Shaping an antibody Fv against a GYD domain-containing protein

Our target is a GYD domain-containing protein from a Paracoccaceae bacterium, and this is its sequence: MKTYIVYGRSNSEYASGMVSKPQNRIDVVKPMLDQFNIKIREFLFTSSESFNFFSIVEAENDSDVEALSAVVFSSGTWDSMHWSRAYDSQEYKKIYEKAHDGVNSYVTSMQLAGDG

We start from this antibody Fv: VH: EVQLVQSGAEVKKPGASVKVSCKASGFTSTEYTIHWVRQRPGQGLEWIGWIYVKSGVTMFDPKFQGKARITVDASISTAYLELSRLRSDDTAVYYCSRDNLKYWGQGTLVTVSS VL: AVVMTQTPLSLPVTLGQPASISCKSSQSLLDFMGMDLLNWFQQRPGQSPKRLIYLADKRDSGVPDRFSGSGSGTDFTLKISRVEAEDLGVYYCWQNAFAVHTFGQGTKLEIK

Predicted starting complex, target first:
């Protein structure tokens, strides 16, 4: 299971609908999430102008998150919808260790190309 | 204020292509969707697909996949529906619509006959 | 794809009387936020369709309050409390809960 952030901004019609039907019950919508093999870890709302919804989800594949995001966005209830692969601090350290090791190889390749 | 104005009626032969335009006015936002909907004579409404103008992402009903193409020219606020390999049963009024079918164009009659 | 089934397909009415139209979906239209992504449209003869109801029960601006939507999940209803002559036409439900959006077959509202 990989970690992703998903965030967006709902449009005014959808936001108005949520006020008149206040609920955020993951269990109510679980069948839809199960169709995409996506588990919600965090489900947050905020007052940011750029987005008003932020979540942390887990999925086996990037394509599962893209598919859910596309379906949600296609509903026309969101002005924007974005997702990104996310890493905790330990995972991020490992990624930069790989980059550190690769810098020497990349510099060497650039030196060889420049001599050619 | 908000308007969707479509191109005029078209008459085509079987096997031809047609491109219907839909010009939006009254907005400057690039964060909206355009939908296309078909209505054959005496029949109900059929959703064809949409395009998100900002990204160019599209979605289609499977029966129109490969037959319909939706594009947008954001510089002139105009979306297009292109239909290829036309058949007589493609004869219909084609509507563009915006914002989850809240706003509708006037419709464009496409007639396909030999 | 999600199948939207409307009943009846033809609804004869008397002006001033109530009317009720059913729409059933083959799958739940609840989204991940618990909102029902079901909409109702009216098409008068010779006109473009007009959205009446969104999110199952929200009237669009300018829609008379004699129109009301209800239901959740798979079963939805459009009601007209007192039918007027201008209400004649065809009514459609439409779902936007799935990537492929689908209309019901339509219900023709006509005077007896």

Binder residues carry HC or LC, for heavy or light chain, and unmarked residues belong to the target. Numbering runs sequentially along each chain rather than following an antibody scheme. Every structure and every verdict on binding here comes from computation, not experiment.

The site spans helices, loops and a strand. At the outset, the LC CDR1 loop lies against Tyr14 and a hydrophobic patch that includes Val29, Phe45 and Trp78. Both chains meet the stretch from Phe73 to Gly76, and Glu13 forms salt bridges with LC Arg51 and HC Lys102. Each round mutates the best design so far, which we call the working design, and is judged against it.

1. We begin with LC Phe32→Lys. The phenylalanine nestles among Val29, Phe43, Phe53, Val72 and Trp78. The modelled interface deteriorates, so we keep the starting design. The variant has no reliable pose, but a charged side chain is probably costly to bury in such greasy surroundings.

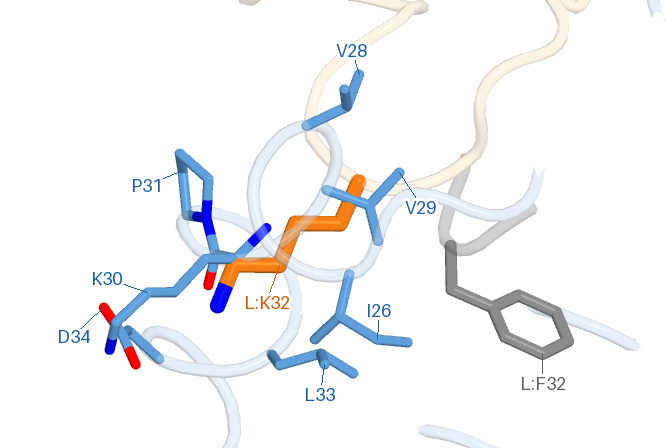
LC Phe32→Lys is overlaid on the earlier pose near Ile26, Val28 and Val29, with the old side chain gray, the new one orange and target residues blue. Only one of the repeated predictions is pictured each time, with dashes for its possible hydrogen bonds; the text goes by what most predictions agree on, which may be fewer bonds.

2. Next we pair HC Glu31→Lys with LC Phe32→Tyr. The glutamate, in HC CDR1, only grazes Asp79 and Ser80, while the phenylalanine occupies the hydrophobic patch. The modelled interface holds about level, and neither mutation is kept. In a shifted pose, the lysine hydrogen-bonds to His82, and the tyrosine meets Ile26, Val29, Phe43 and Phe45 while bonding backbone to backbone with Arg25. HC Asn100 loses its hydrogen bond to Ser75, so gains and losses may cancel.

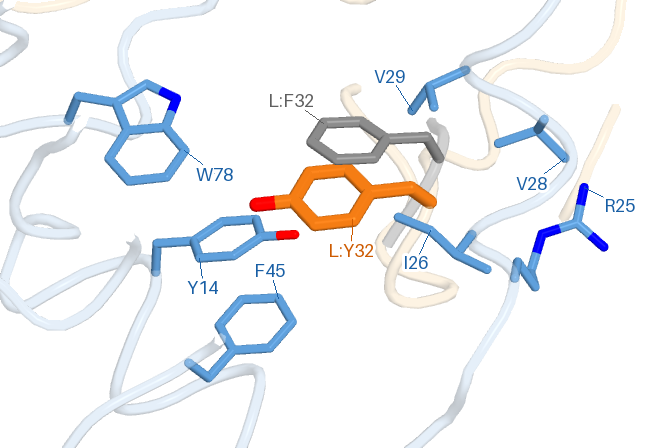
LC Phe32→Tyr is shown near Arg25, Ile26, Val29 and Phe45, with the old binder overlaid on the new pose.

3. This round tries LC Met35→Ile, where the methionine rests against Tyr14, Gly17, Met18 and Lys21. The modelled interface improves, giving us a new working design. Isoleucine keeps these neighbours except Lys21, and the pose shifts: HC Glu31 reaches Phe73, Ser80 and Met81, while HC Lys102 loses its salt bridge. A shorter, stiffer hydrophobic side chain may seat the loop better, though the gain could lie in the wider rearrangement.

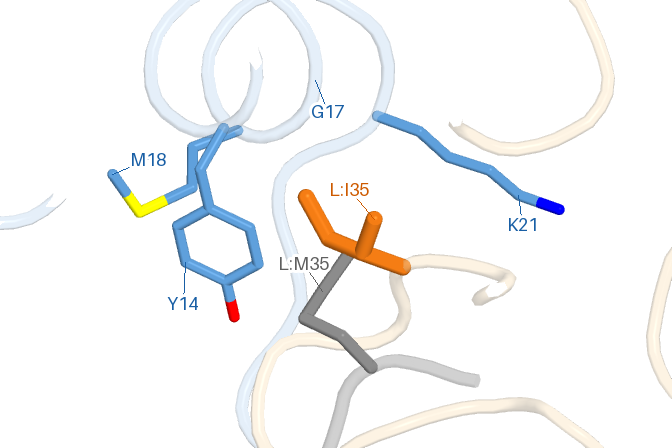
LC Met35→Ile is shown with Tyr14, Gly17, Met18 and Lys21.

4. LC Tyr54→Phe removes the hydroxyl from a framework residue that leans on Glu13. By the model, the variant is less likely to bind, and the tyrosine stays. The ring still touches Glu13, so the contacts leave the loss unexplained. Perhaps the hydroxyl suits this charged neighbourhood.

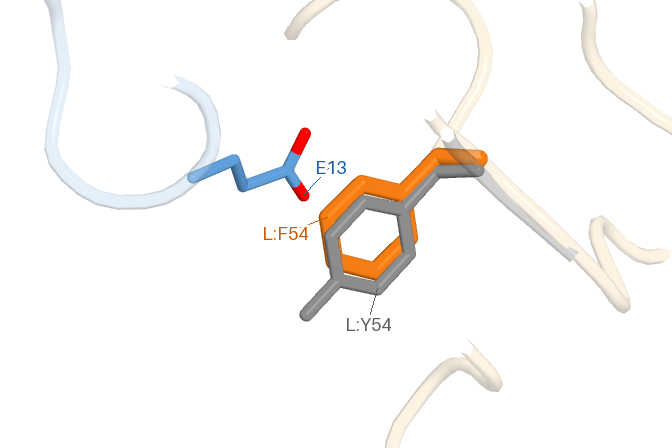
LC Tyr54→Phe is shown beside Glu13, with the old binder overlaid on the new pose.

5. Now we combine HC Glu31→Ser and LC Gly34→Tyr. The glutamate contacts Phe73 and Ser80 and hydrogen-bonds to His82 and the Met81 backbone; the glycine just brushes Gln23 and Arg25. The modelled interface deteriorates sharply, and we discard both. No dependable pose emerges. Serine may be too short to reach the strand, or tyrosine may crowd the loop, and this round cannot separate the two.

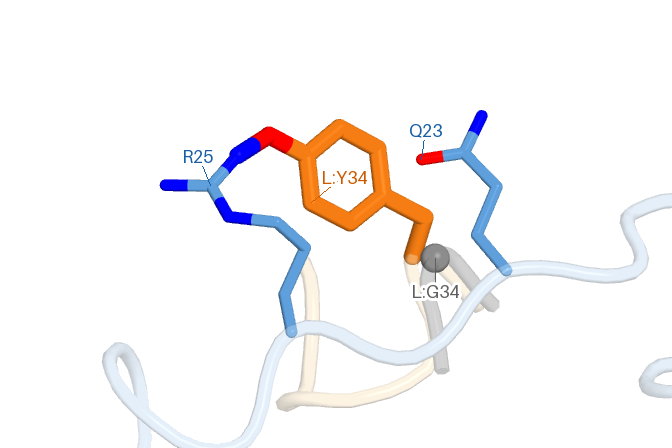
LC Gly34→Tyr is shown near Gln23 and Arg25.

6. Here HC Thr33→Leu accompanies LC Phe32→Tyr. The threonine scarcely reaches Phe73 and Ser74. The phenylalanine, in the current pose, bonds to the Arg25 backbone and touches Ile26, Val29, Phe43 and Phe45. The pair is more likely to bind, by the model, and both go forward. Leucine settles against Phe73 and Ser74, while tyrosine repeats the phenylalanine's contacts. Fuller hydrophobic packing from leucine is a plausible reason, although neither mutation is tested alone.

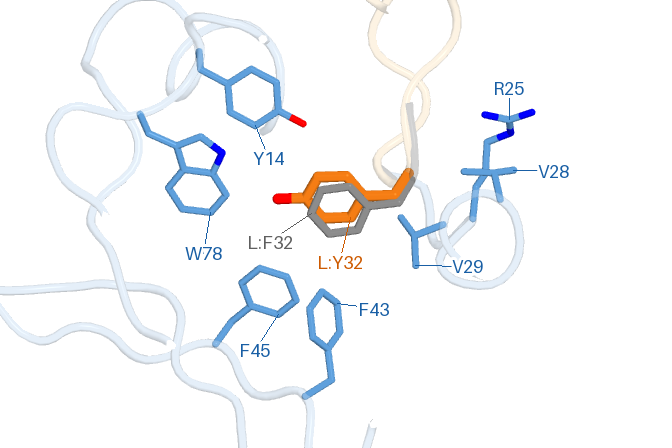
LC Phe32→Tyr is shown among Arg25, Val29, Phe43, Phe45 and Trp78.

7. Four mutations arrive together: HC Glu31→Phe, LC Asp36→Ser, LC Lys58→Gln and LC Asn96→Ser. The glutamate holds its contacts with Phe73 and the Ser80 to His82 strand. The aspartate skims Lys21, the lysine skims Ser16, Gly17 and Ser20, and the asparagine hydrogen-bonds to the Ser75 backbone. The modelled interface improves, and all four join the working design.

HC Phe31 gives up the hydrogen bonds but lies against Phe73, Ser80 and His82. LC Ser36 has no lasting contact, LC Gln58 meets Ser16, and LC Ser96 keeps the Ser75 bond while nestling against that residue. Aromatic packing and shedding underused charges could both help, but the credit belongs to the group.

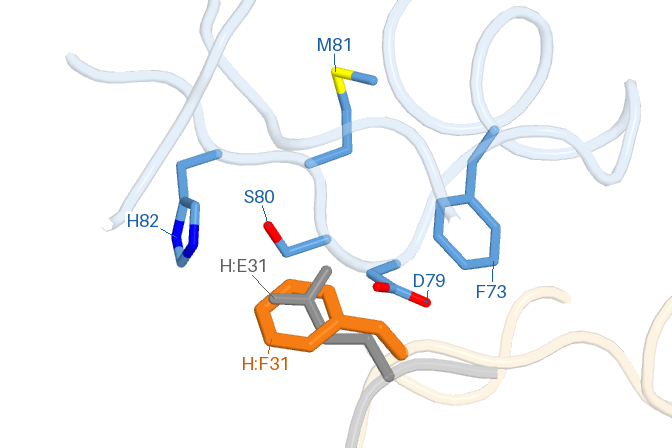
HC Glu31→Phe is shown with Phe73, Ser80, Met81 and His82.

8. We then try HC Phe31→Met, HC Leu33→Ile, LC Leu30→Phe and LC Ile35→Leu. In the HC, the phenylalanine covers Phe73, Ser80 and His82, and the leucine covers Phe73 and Ser74. In the LC, the leucine touches Arg25 and bonds to it through the backbone, and the isoleucine meets Tyr14, Gly17 and Met18. The model finds little difference, so the working design stands. HC Met31 trades His82 for Met81, LC Phe30 touches Arg25 without the bond, and the others keep their partners. These hydrophobic swaps may each be tolerated, or may offset one another.

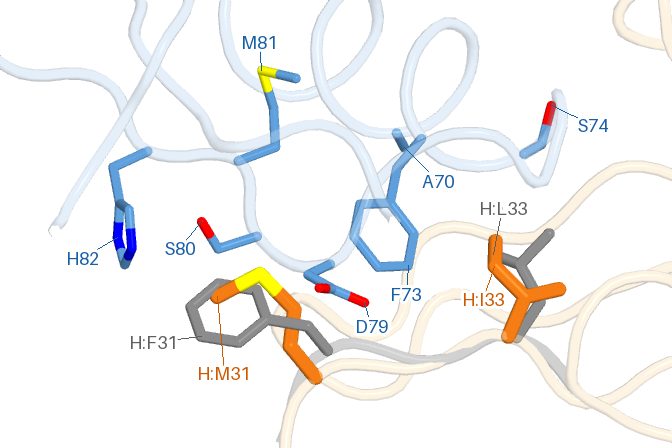
HC Phe31→Met and HC Leu33→Ile are shown near Phe73, Ser74, Ser80, Met81 and His82.

9. LC Asp60→Leu replaces a negative charge in CDR2 that sits close to the equally negative Glu13. The variant is about as likely to bind, by the model, and is not adopted. Leucine finds no steady partner, and a few contacts elsewhere fade. The repulsion may simply be mild at this edge of the site.

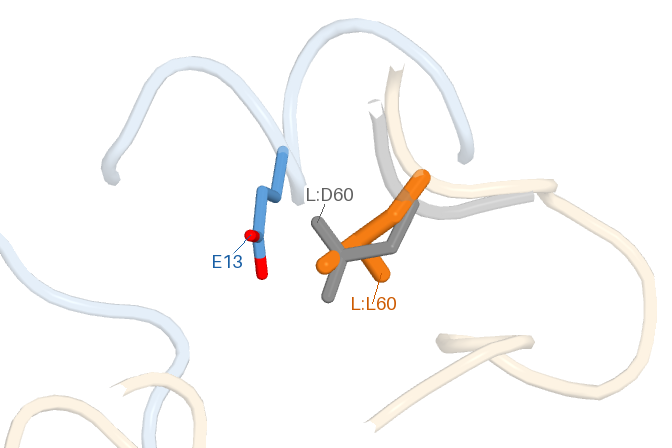
LC Asp60→Leu is shown near Glu13.

10. We revisit LC Leu30→Phe on its own, at the leucine that touches and bonds to Arg25. The modelled interface improves, and the mutation is carried forward. Phenylalanine lies against Arg25, although the backbone bonds from LC positions 30 and 31 to that residue disappear; LC Gln58 gains Gly17. An aromatic face can pair well with arginine, which may explain the gain. Its companions in round 8 may have masked that benefit.

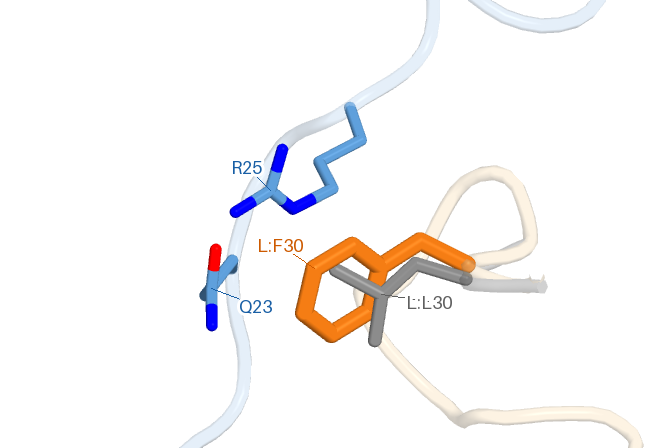
LC Leu30→Phe is shown with Gln23 and Arg25.

11. LC Gln58→Ser shortens a side chain resting on Ser16 and Gly17. The modelled interface is essentially unchanged, and we retain glutamine. Serine makes no persistent contact, which suggests that this peripheral touch contributes little.

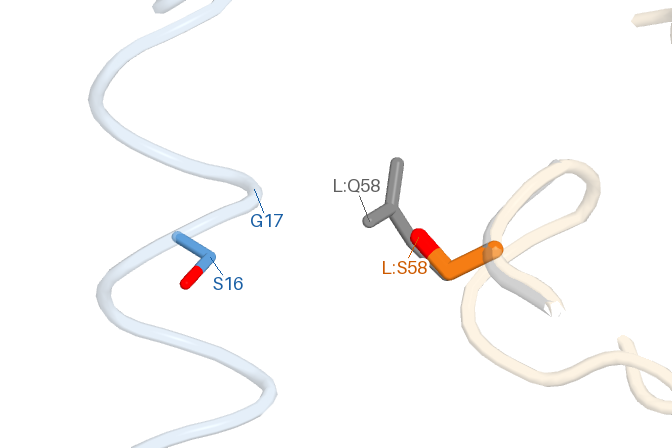
LC Gln58→Ser is shown beside Ser16 and Gly17.

12. In HC CDR2 we test HC Trp50→Met, where the tryptophan spans Ala70 and Ser74. By the model, this variant is far less likely to bind, so tryptophan remains. Methionine keeps Ser74 but loses Ala70, and a new contact between HC Met59 and Val71 does not compensate. A broad, rigid ring probably covers these small helix residues better than a flexible chain can.

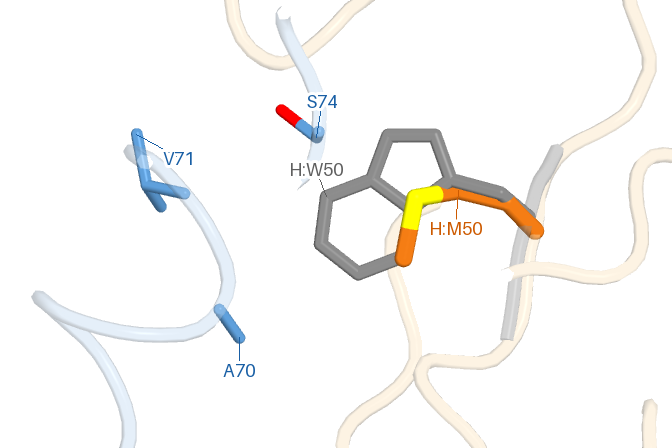
HC Trp50→Met is shown with Ala70, Val71 and Ser74.

13. LC Ala99→Thr enlarges a CDR3 residue in contact with Val71. The modelled interface deteriorates, and we keep alanine. Threonine still touches Val71, and HC Trp50 now does too, so the contacts offer no clear explanation. A branched, polar group may fit poorly against valine.

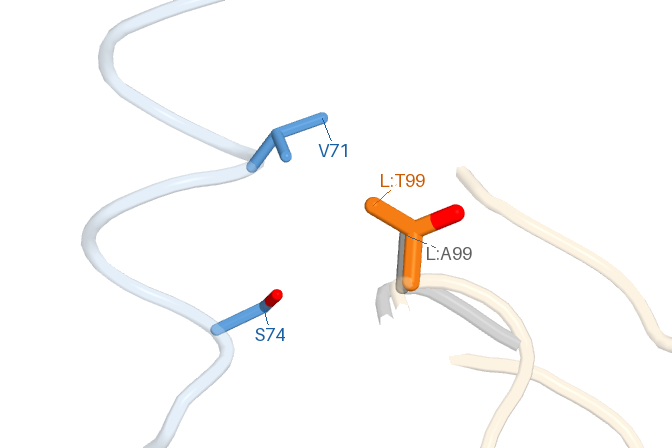
LC Ala99→Thr is shown near Val71 and Ser74.

14. LC Ser96→Thr adds a methyl group to the serine that touches Ser75 and hydrogen-bonds to its backbone. The modelled interface neither gains nor loses appreciably, and serine stays. Threonine preserves both interactions, so either small hydroxyl side chain seems to serve.

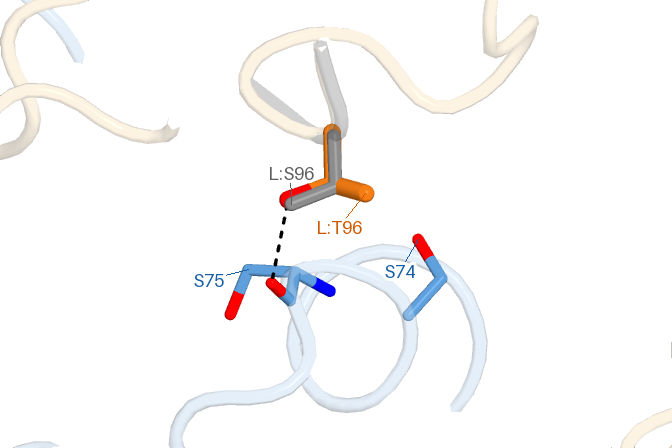
LC Ser96→Thr is shown with Ser74 and Ser75.

15. We turn to LC Gly34→Arg, at the glycine that grazes Gln23 and Arg25. The modelled interface deteriorates severely, and glycine is retained. The model cannot place the variant with confidence. Arginine may be repelled by Arg25, but an explanation that also fits the tyrosine of round 5 is that this loop needs glycine's small size or backbone freedom.

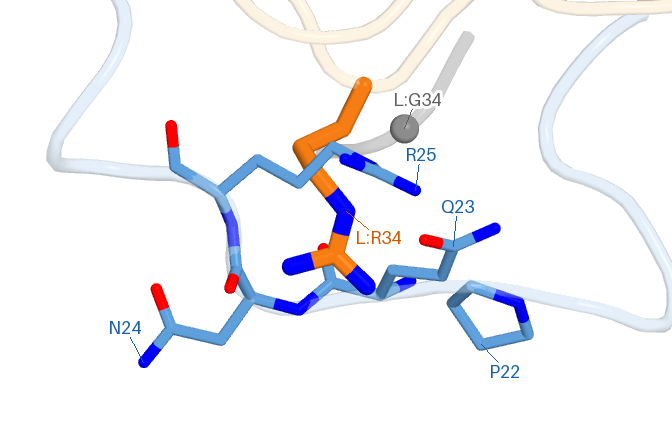
LC Gly34→Arg is overlaid on the earlier pose near Pro22, Gln23, Asn24 and Arg25.

The best design overall is the one from round 10. It carries HC Glu31→Phe and HC Thr33→Leu, with LC Leu30→Phe, LC Phe32→Tyr, LC Met35→Ile, LC Asp36→Ser, LC Lys58→Gln and LC Asn96→Ser. By the model, it is far more likely to bind than the starting Fv, and its interface is predicted with confidence.

Here is its sequence: VH: EVQLVQSGAEVKKPGASVKVSCKASGFTSTFYLIHWVRQRPGQGLEWIGWIYVKSGVTMFDPKFQGKARITVDASISTAYLELSRLRSDDTAVYYCSRDNLKYWGQGTLVTVSS VL: AVVMTQTPLSLPVTLGQPASISCKSSQSLFDYMGISLLNWFQQRPGQSPKRLIYLADQRDSGVPDRFSGSGSGTDFTLKISRVEAEDLGVYYCWQSAFAVHTFGQGTKLEIK

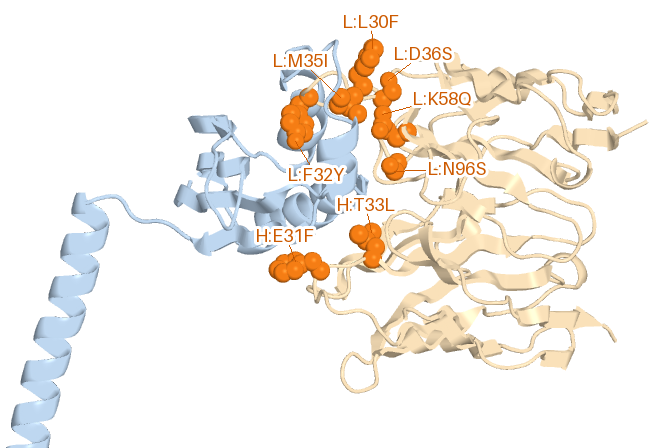
The whole final complex is shown with the target pale blue, the binder pale orange and the side chains that differ from the start as orange spheres.

So what does this target want? The predictions favor hydrophobic and aromatic cover on two surfaces. On one, LC CDR1 supplies phenylalanine at 30 against Arg25, an aromatic ring at 32 among Ile26, Phe45 and Trp78, and isoleucine at 35 against Tyr14. On the other, HC Trp50 spans Ala70 and Ser74, while hydrophobic side chains at HC 31 and 33 cover Phe73, though those two are only ever changed alongside other mutations.

Around these, the predictions favor tyrosine at LC 54 beside Glu13 and alanine at LC 99 against Val71, with serine or threonine at LC 96 bonding to the Ser75 backbone. LC 58 and 60 appear forgiving. The changes to avoid, by the model, are a charge at LC 32, a bulky replacement for LC Gly34, and trading the ring of HC Trp50 for a flexible chain.